Biochemist: The target is an ArsR/SmtB family transcription factor from Weissella viridescens: MDYKYTEMLFKALADTQRIKIIQLLVNNKLCGCDLLEHFDFSQPTLSHHMKILVSAGIVRDTKIGQSHYYTLEDEIVSNLHKIIGSIFDEHSKNTSSSLISKKNCP

The starting nanobody, numbered sequentially along its chain, is: QVQLQESGGGLVQAGGSLRLSCAASAALSDFPKVGWYRQAPGKERAAAAAAYGFGSTRAADSVKGRFTISRDNAKNTVYLQMNSLKPEDTAVYYCAAFSVDPDADEYWGQGTQVTVSS

Predicted structure:
Amino acid sequence: MDYKYTEMLFKALADTQRIKIIQLLVNNKLCGCDLLEHFDFSQPTLSHHMKILVSAGIVRDTKIGQSHYYTLEDEIVSNLHKIIGSIFDEHSKNTSSSLISKKNCP
Amino acid sequence: QVQLQESGGGLVQAGGSLRLSCAASAALSDFPKVGWYRQAPGKERAAAAAAYGFGSTRAADSVKGRFTISRDNAKNTVYLQMNSLKPEDTAVYYCAAFSVDPDADEYWGQGTQVTVSS
Repeated sequence: MDYKYTEMLFKALADTQRIKIIQLLVNNKLCGCDLLEHFDFSQPTLSHHMKILVSAGIVRDTKIGQSHYYTLEDEIVSNLHKIIGSIFDEHSKNTSSSLISKKNCP
Repeated sequence: QVQLQESGGGLVQAGGSLRLSCAASAALSDFPKVGWYRQAPGKERAAAAAAYGFGSTRAADSVKGRFTISRDNAKNTVYLQMNSLKPEDTAVYYCAAFSVDPDADEYWGQGTQVTVSS
């Protein structure tokens, strides 16, 4: 289990606007102006959100001419399913349950 | 604070290979993302490759299939294997490390020159 990578991905996803951006990109390739039509925030705010999503490896930024086009990364959905499954899976622990020290707490 | 030190750059003929190394001064396992970036003369710095957790990697379309990033957390080192080099790969290559917090500072190396002659 890679705790730091998991934290980075969840921090990138933990925003209402970024979740909506991701949904708009499902099976779509959209430019910044297409995305802005669905929100009441500014281009600099969109650029901030896209920087977070691209840096975390969730969104791909492709420059065509002077325009930026966005898609979801090809493997991100399957990676997220694996990560969520790993959080709750005994076999993904860094420390076996039998080796965890247990103490009675009042 | 982490310091990053690149090595392995140099002059190579087209079609050749180079392996870049990036030594980190702190535990590399603290960084969920590491990457190699490059800046060609007169151009903006651009991502070449990135390594994430769970063995996940990304490469720019221009280098896909030719460049392979890897990380060795035990040695605190990031590698970039560059094969089938082309003159357009000539650039200063920078190693970078990114924390879990998107608003935190990014950590960058000083860069190493790669020159590919035709």

Structural biologist: Every structure and binding outcome here comes from prediction, and none from measurement.

Biochemist: The first design carries G53S in the binder's CDR2, where glycine only grazes target D2 and Y5. Good or bad for binding?

Structural biologist: Neither, by the prediction, so the starting design remains our reference. Serine and the backbone of binder F54 gain hydrogen bonds to target D2, but packing against target G57 and I83 is among the losses. The changes may cancel out.

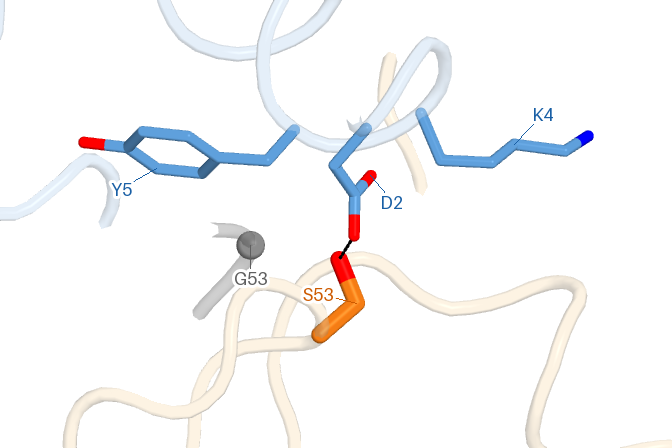
G53S beside target D2, K4 and Y5, with the old side chain gray, the new one orange and target residues blue. Here and below, any dashes link polar atoms that lie close in one sampled model; the discussion ignores those that don't recur across predictions.

Biochemist: Now G53S comes with P102W, replacing a CDR3 proline that rests against target I52. Does the binder become less sticky?

Structural biologist: Yes, it is predicted to be far less sticky, and both mutations are dropped. No reliable binding arrangement emerges. Since G53S alone is neutral, I suspect the bulky tryptophan fits poorly or the loop needs proline's stiffness.

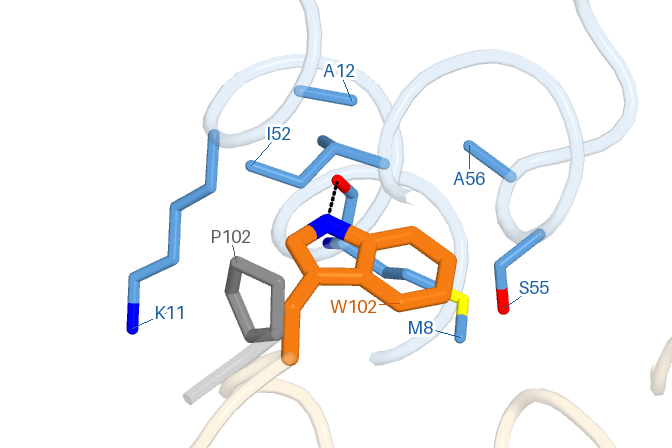
P102W with target M8, K11, I52 and S55.

Biochemist: Binder F54, in CDR2, lies against target M1, D2, Y5 and I83. How does F54Y alter recognition?

Structural biologist: Predicted recognition improves, making this the reference. Tyrosine keeps those contacts and adds a hydrogen bond to the backbone of target D2, which plausibly accounts for the gain.

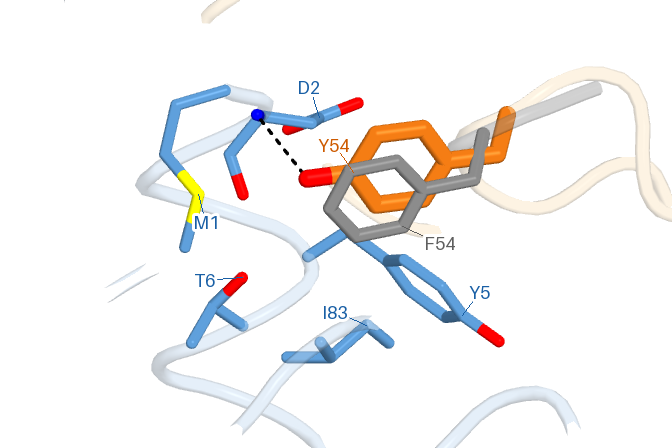
F54Y with target M1, D2, Y5, T6 and I83.

Biochemist: What is the expected effect of G53Y, at the glycine that skims target D2 and Y5?

Structural biologist: It is expected to diminish binding greatly, so glycine stays. The binder cannot be placed with confidence, leaving its contacts unknown. There may be too little room for a ring, or the loop may rely on backbone angles that glycine adopts most easily.

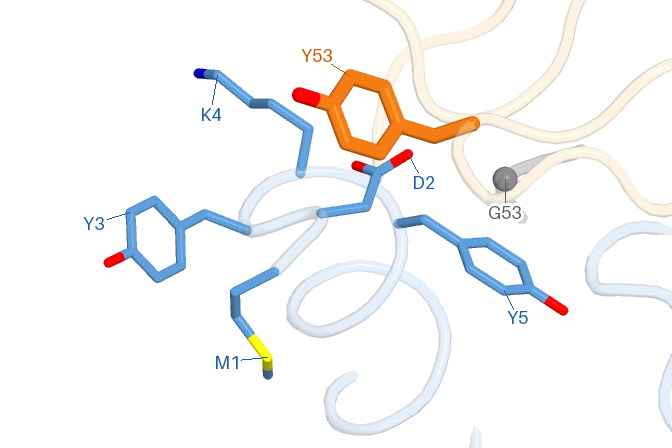
G53Y superimposed on the earlier design's pose, near target D2, Y3, K4 and Y5.

Biochemist: Binder Y52 in CDR2 contacts target Y5, M8, A56 and G57, and hydrogen bonds to the target backbone. Binder V100 in CDR3 sits against target K4, E7 and M8. If built, would a design with Y52M and V100Y beat the reference?

Structural biologist: Probably not; it is predicted to fall far short, with no trustworthy complex. Methionine lacks tyrosine's ring and hydroxyl, while tyrosine at 100 may crowd the target helix. Either mutation could be responsible.

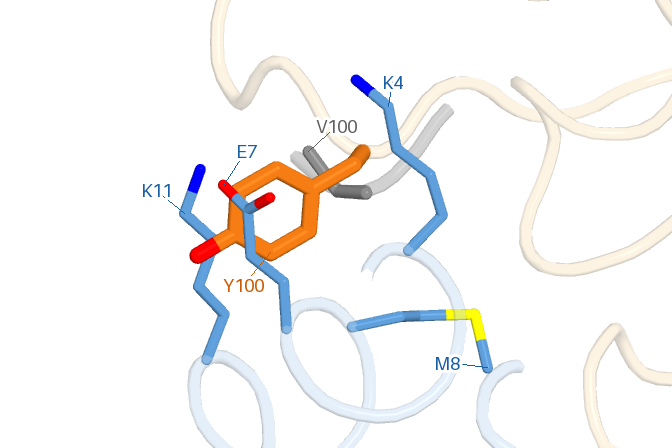
V100Y superimposed on the earlier design's pose, near target K4, E7, M8 and K11.

Biochemist: P32Q replaces a CDR1 proline nestled against target K4, Y5 and M8. With it comes D101E, at a CDR3 aspartate that hardly reaches target K11. Good or bad for binding?

Structural biologist: Very bad, as modelled, and the pair is discarded. The binding geometry is too uncertain to read. Flexible, polar glutamine may be a poor substitute for proline on that largely nonpolar patch, but this design cannot separate the mutations.

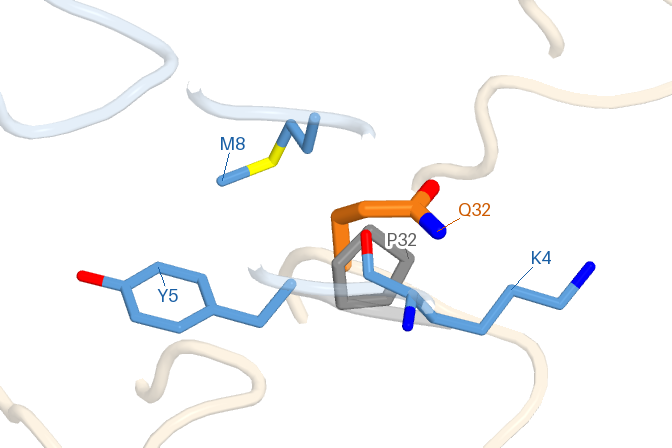
P32Q superimposed on the earlier design's pose, near target K4, Y5 and M8.

Biochemist: Take that same aspartate, on the fringe of target K11. With D101R alone, does the binder become less sticky?

Structural biologist: Yes, much less sticky in the prediction, which finds no dependable placement. Arginine would bring a long, positively charged side chain toward a lysine, so repulsion is a reasonable guess. The F54Y design is still the reference.

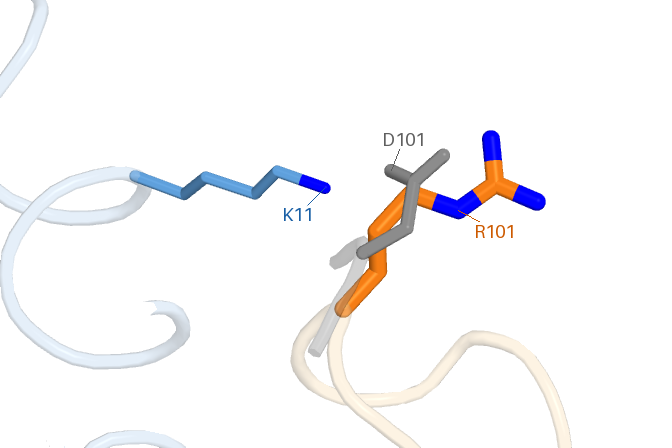
D101R with target K11.

Biochemist: How does V100H alter recognition, given that the valine leans on target K4, E7 and M8?

Structural biologist: Computed recognition worsens, so valine stays. Histidine touches target M8 and K11 but leaves K4 and E7. New contacts from binder Y54 to target T6, and from binder P102 to target K51 and S55, apparently don't compensate. A compact nonpolar side chain seems to suit this helix face better.

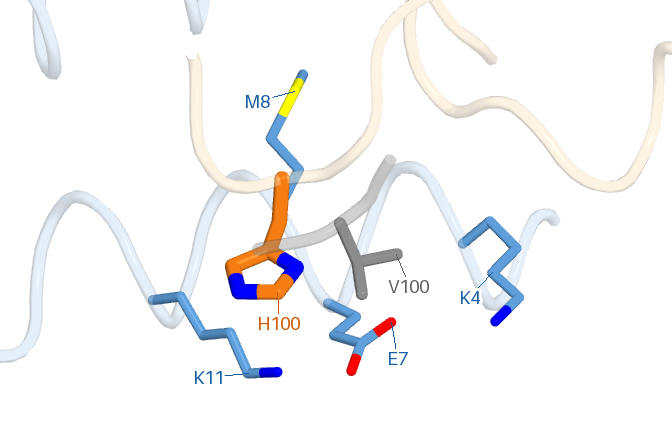
V100H with target K4, E7, M8 and K11.

Biochemist: Binder Y54 touches target M1, D2, Y5 and I83 and hydrogen bonds to the D2 backbone. What is the expected effect of Y54L?

Structural biologist: It is expected to enhance binding, and this becomes the reference. Leucine gives up target M1 and D2 and settles against Y5, N79 and I83, while binder S56 gains a hydrogen bond to target N79. A better fit between the target's helices may outweigh the bond that tyrosine offers.

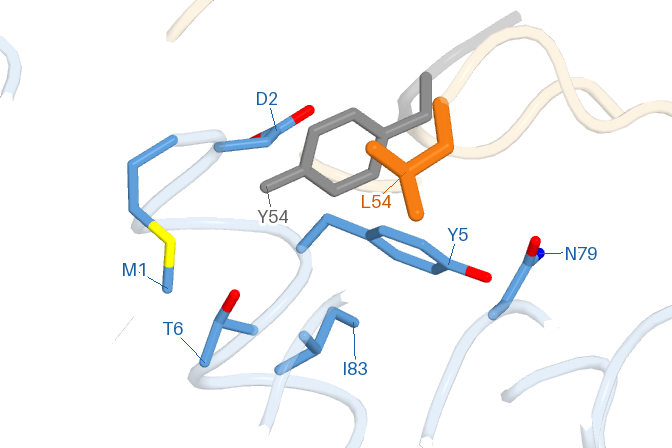
Y54L with target M1, D2, Y5, N79 and I83.

Biochemist: G53S returns, now beside binder L54, with the glycine still just brushing target D2 and Y5. Would this design beat the reference?

Structural biologist: Probably not; it is predicted to fall far short, without a convincing pose, so glycine stays. The same mutation is neutral beside F54. Perhaps the loop has less freedom to accommodate serine once leucine is seated, though the contacts don't establish that.

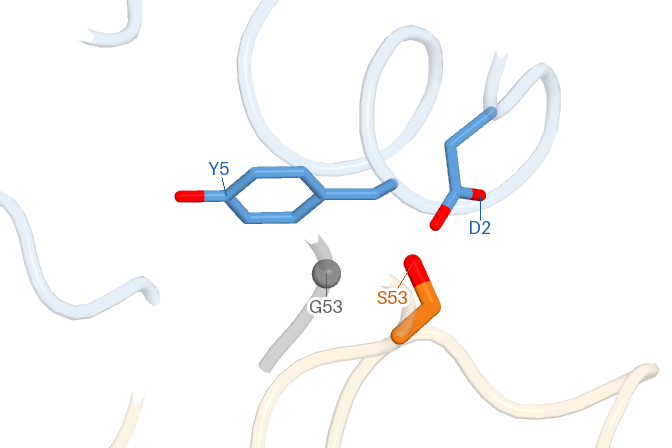
G53S superimposed on the earlier design's pose, near target D2 and Y5.

Biochemist: Next are S56D and D101E together. The CDR2 serine hydrogen bonds to target N79, and the aspartate makes only marginal contact with target K11. Good or bad for binding?

Structural biologist: Good, by the prediction, and both join the reference. Binder E101 forms a salt bridge with target K11, probably thanks to its longer reach. Binder D56 keeps the bond to target N79, L54 adds contact with target K82, and R58 with target G57 and E75. Against that, binder Y52 loses its bond to the target G57 backbone, and the new acids lie near like charges, target E75 and E7. Neither mutation can claim the credit alone.

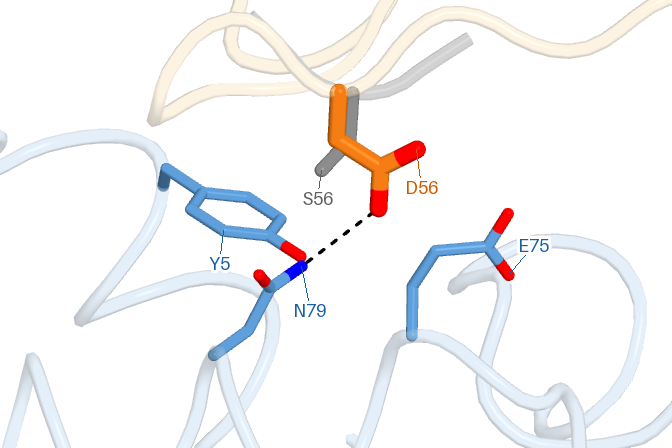
S56D with target Y5, E75 and N79.

Biochemist: Binder L54 now rests on target Y5, N79, K82 and I83, and V100 on target K4, E7 and M8. With L54R and V100F, does the binder become less sticky?

Structural biologist: Yes, far less sticky as modelled, so neither is kept. Arginine merely grazes target D2, and phenylalanine meets target M8 and S55, abandoning K4 and E7. Packing on target E75 and K11 is lost elsewhere. Charge at 54, bulk at 100, or both may unseat the loops.

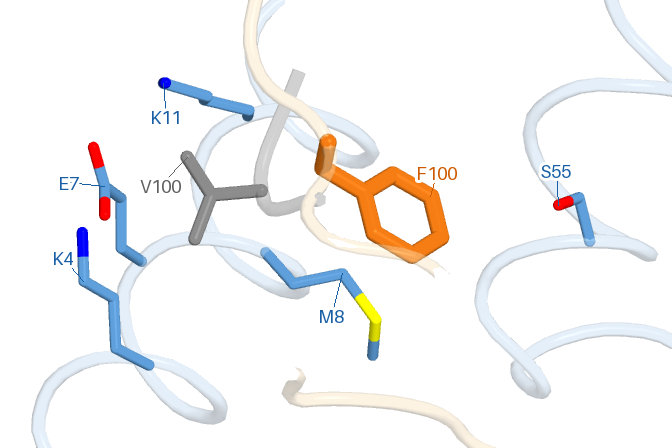
V100F with target K4, E7, M8, K11 and S55.

Biochemist: How does G53D, at the glycine lightly touching target D2 and Y5, alter recognition?

Structural biologist: Predicted recognition worsens sharply, with no credible complex to inspect. Aspartate could repel target D2, but uncharged serine also fares badly beside binder L54, so limited room or backbone strain may matter more.

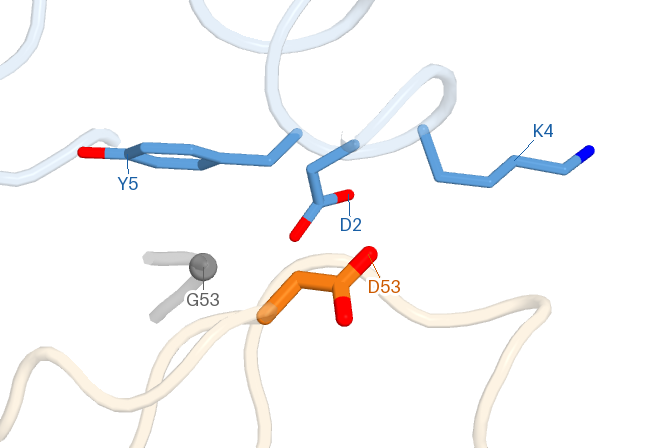
G53D superimposed on the earlier design's pose, near target D2, K4 and Y5.

Biochemist: Binder D30, in CDR1, scarcely meets target K4. What is the expected effect of D30Y?

Structural biologist: It is expected to diminish binding greatly, so aspartate stays. Tyrosine actually lies against target K4, so the contacts don't explain the result. Losing a longer-range attraction between aspartate and that lysine is one possibility.

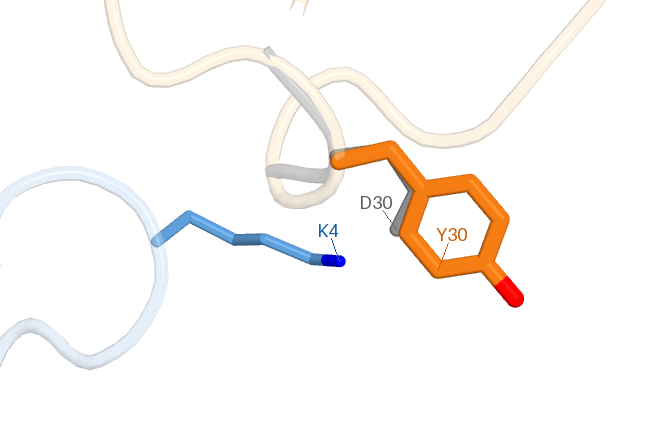
D30Y with target K4.

Biochemist: Binder D103, in CDR3, sits at the edge of target H48 and I52. If built, would D103E beat the reference?

Structural biologist: Probably not; they are predicted to be about even, and the reference stands. The longer glutamate makes fuller contact with both residues but gains no hydrogen bond, and the salt bridge from binder framework residue D61 to target R60 disappears. These effects may balance.

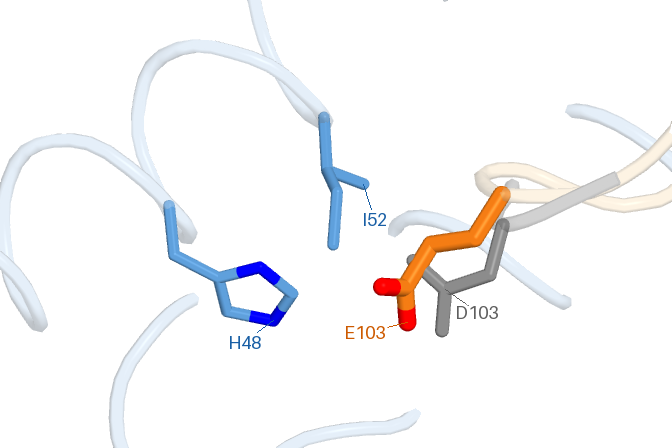
D103E with target H48 and I52.

Biochemist: Binder K33, in CDR1, hydrogen bonds to the backbone of target S55. Is K33L good or bad for binding?

Structural biologist: Very bad, according to the prediction. Leucine's side chain cannot donate that bond and only brushes target M8 and S55. Binder D61 also loses its salt bridge to target R60, but D103E tolerates that loss, so the missing hydrogen bond is the likelier cause.

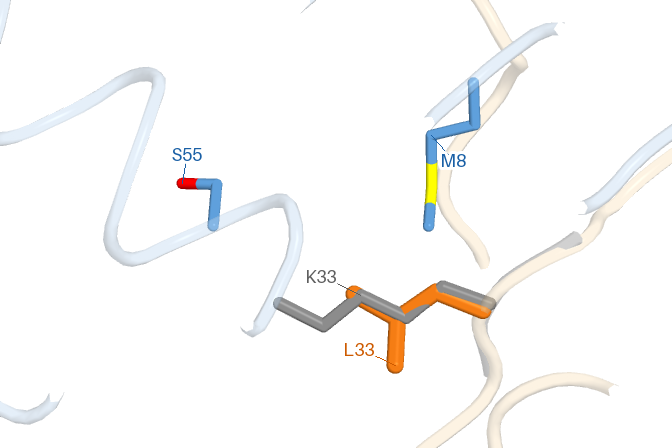
K33L with target M8 and S55.

Biochemist: Which design is best overall?

Structural biologist: The one carrying F54L, S56D and D101E relative to the start. Its predicted binding is far better than the starting design's, although confidence in its interface is only moderate. Its sequence is: QVQLQESGGGLVQAGGSLRLSCAASAALSDFPKVGWYRQAPGKERAAAAAAYGLGDTRAADSVKGRFTISRDNAKNTVYLQMNSLKPEDTAVYYCAAFSVEPDADEYWGQGTQVTVSS

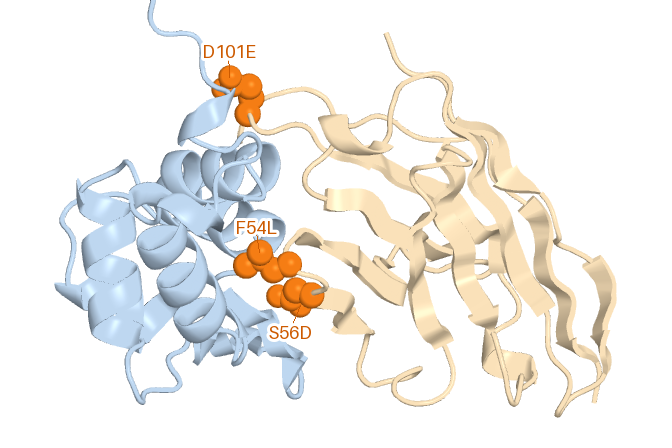
The whole final complex, with the target pale blue, the binder pale orange and side chains that differ from the start as orange spheres.

Biochemist: So what does this target want from a binder?

Structural biologist: The predictions favor close packing around target Y5 and M8, supplied by binder P32, the aromatic Y52 and the compact V100. At binder position 54, leucine against target Y5 and I83 does better than tyrosine, which does better than phenylalanine. Binder P102 extends the packing to target K11 and I52.

Around that core they favor polar partners: binder K33 donating a hydrogen bond to the target S55 backbone, and R58 forming salt bridges with target E73 and E75, though that arginine is never varied. Binder D56 and E101 are favored as a pair, reaching target N79 and K11 respectively.

They also favor keeping binder G53 and D30, despite their faint contacts, and avoiding rings at 100, arginine at 101, leucine at 33 and probably tryptophan at 102. The case against P32Q, Y52M and L54R is less certain, because each appears only alongside another mutation.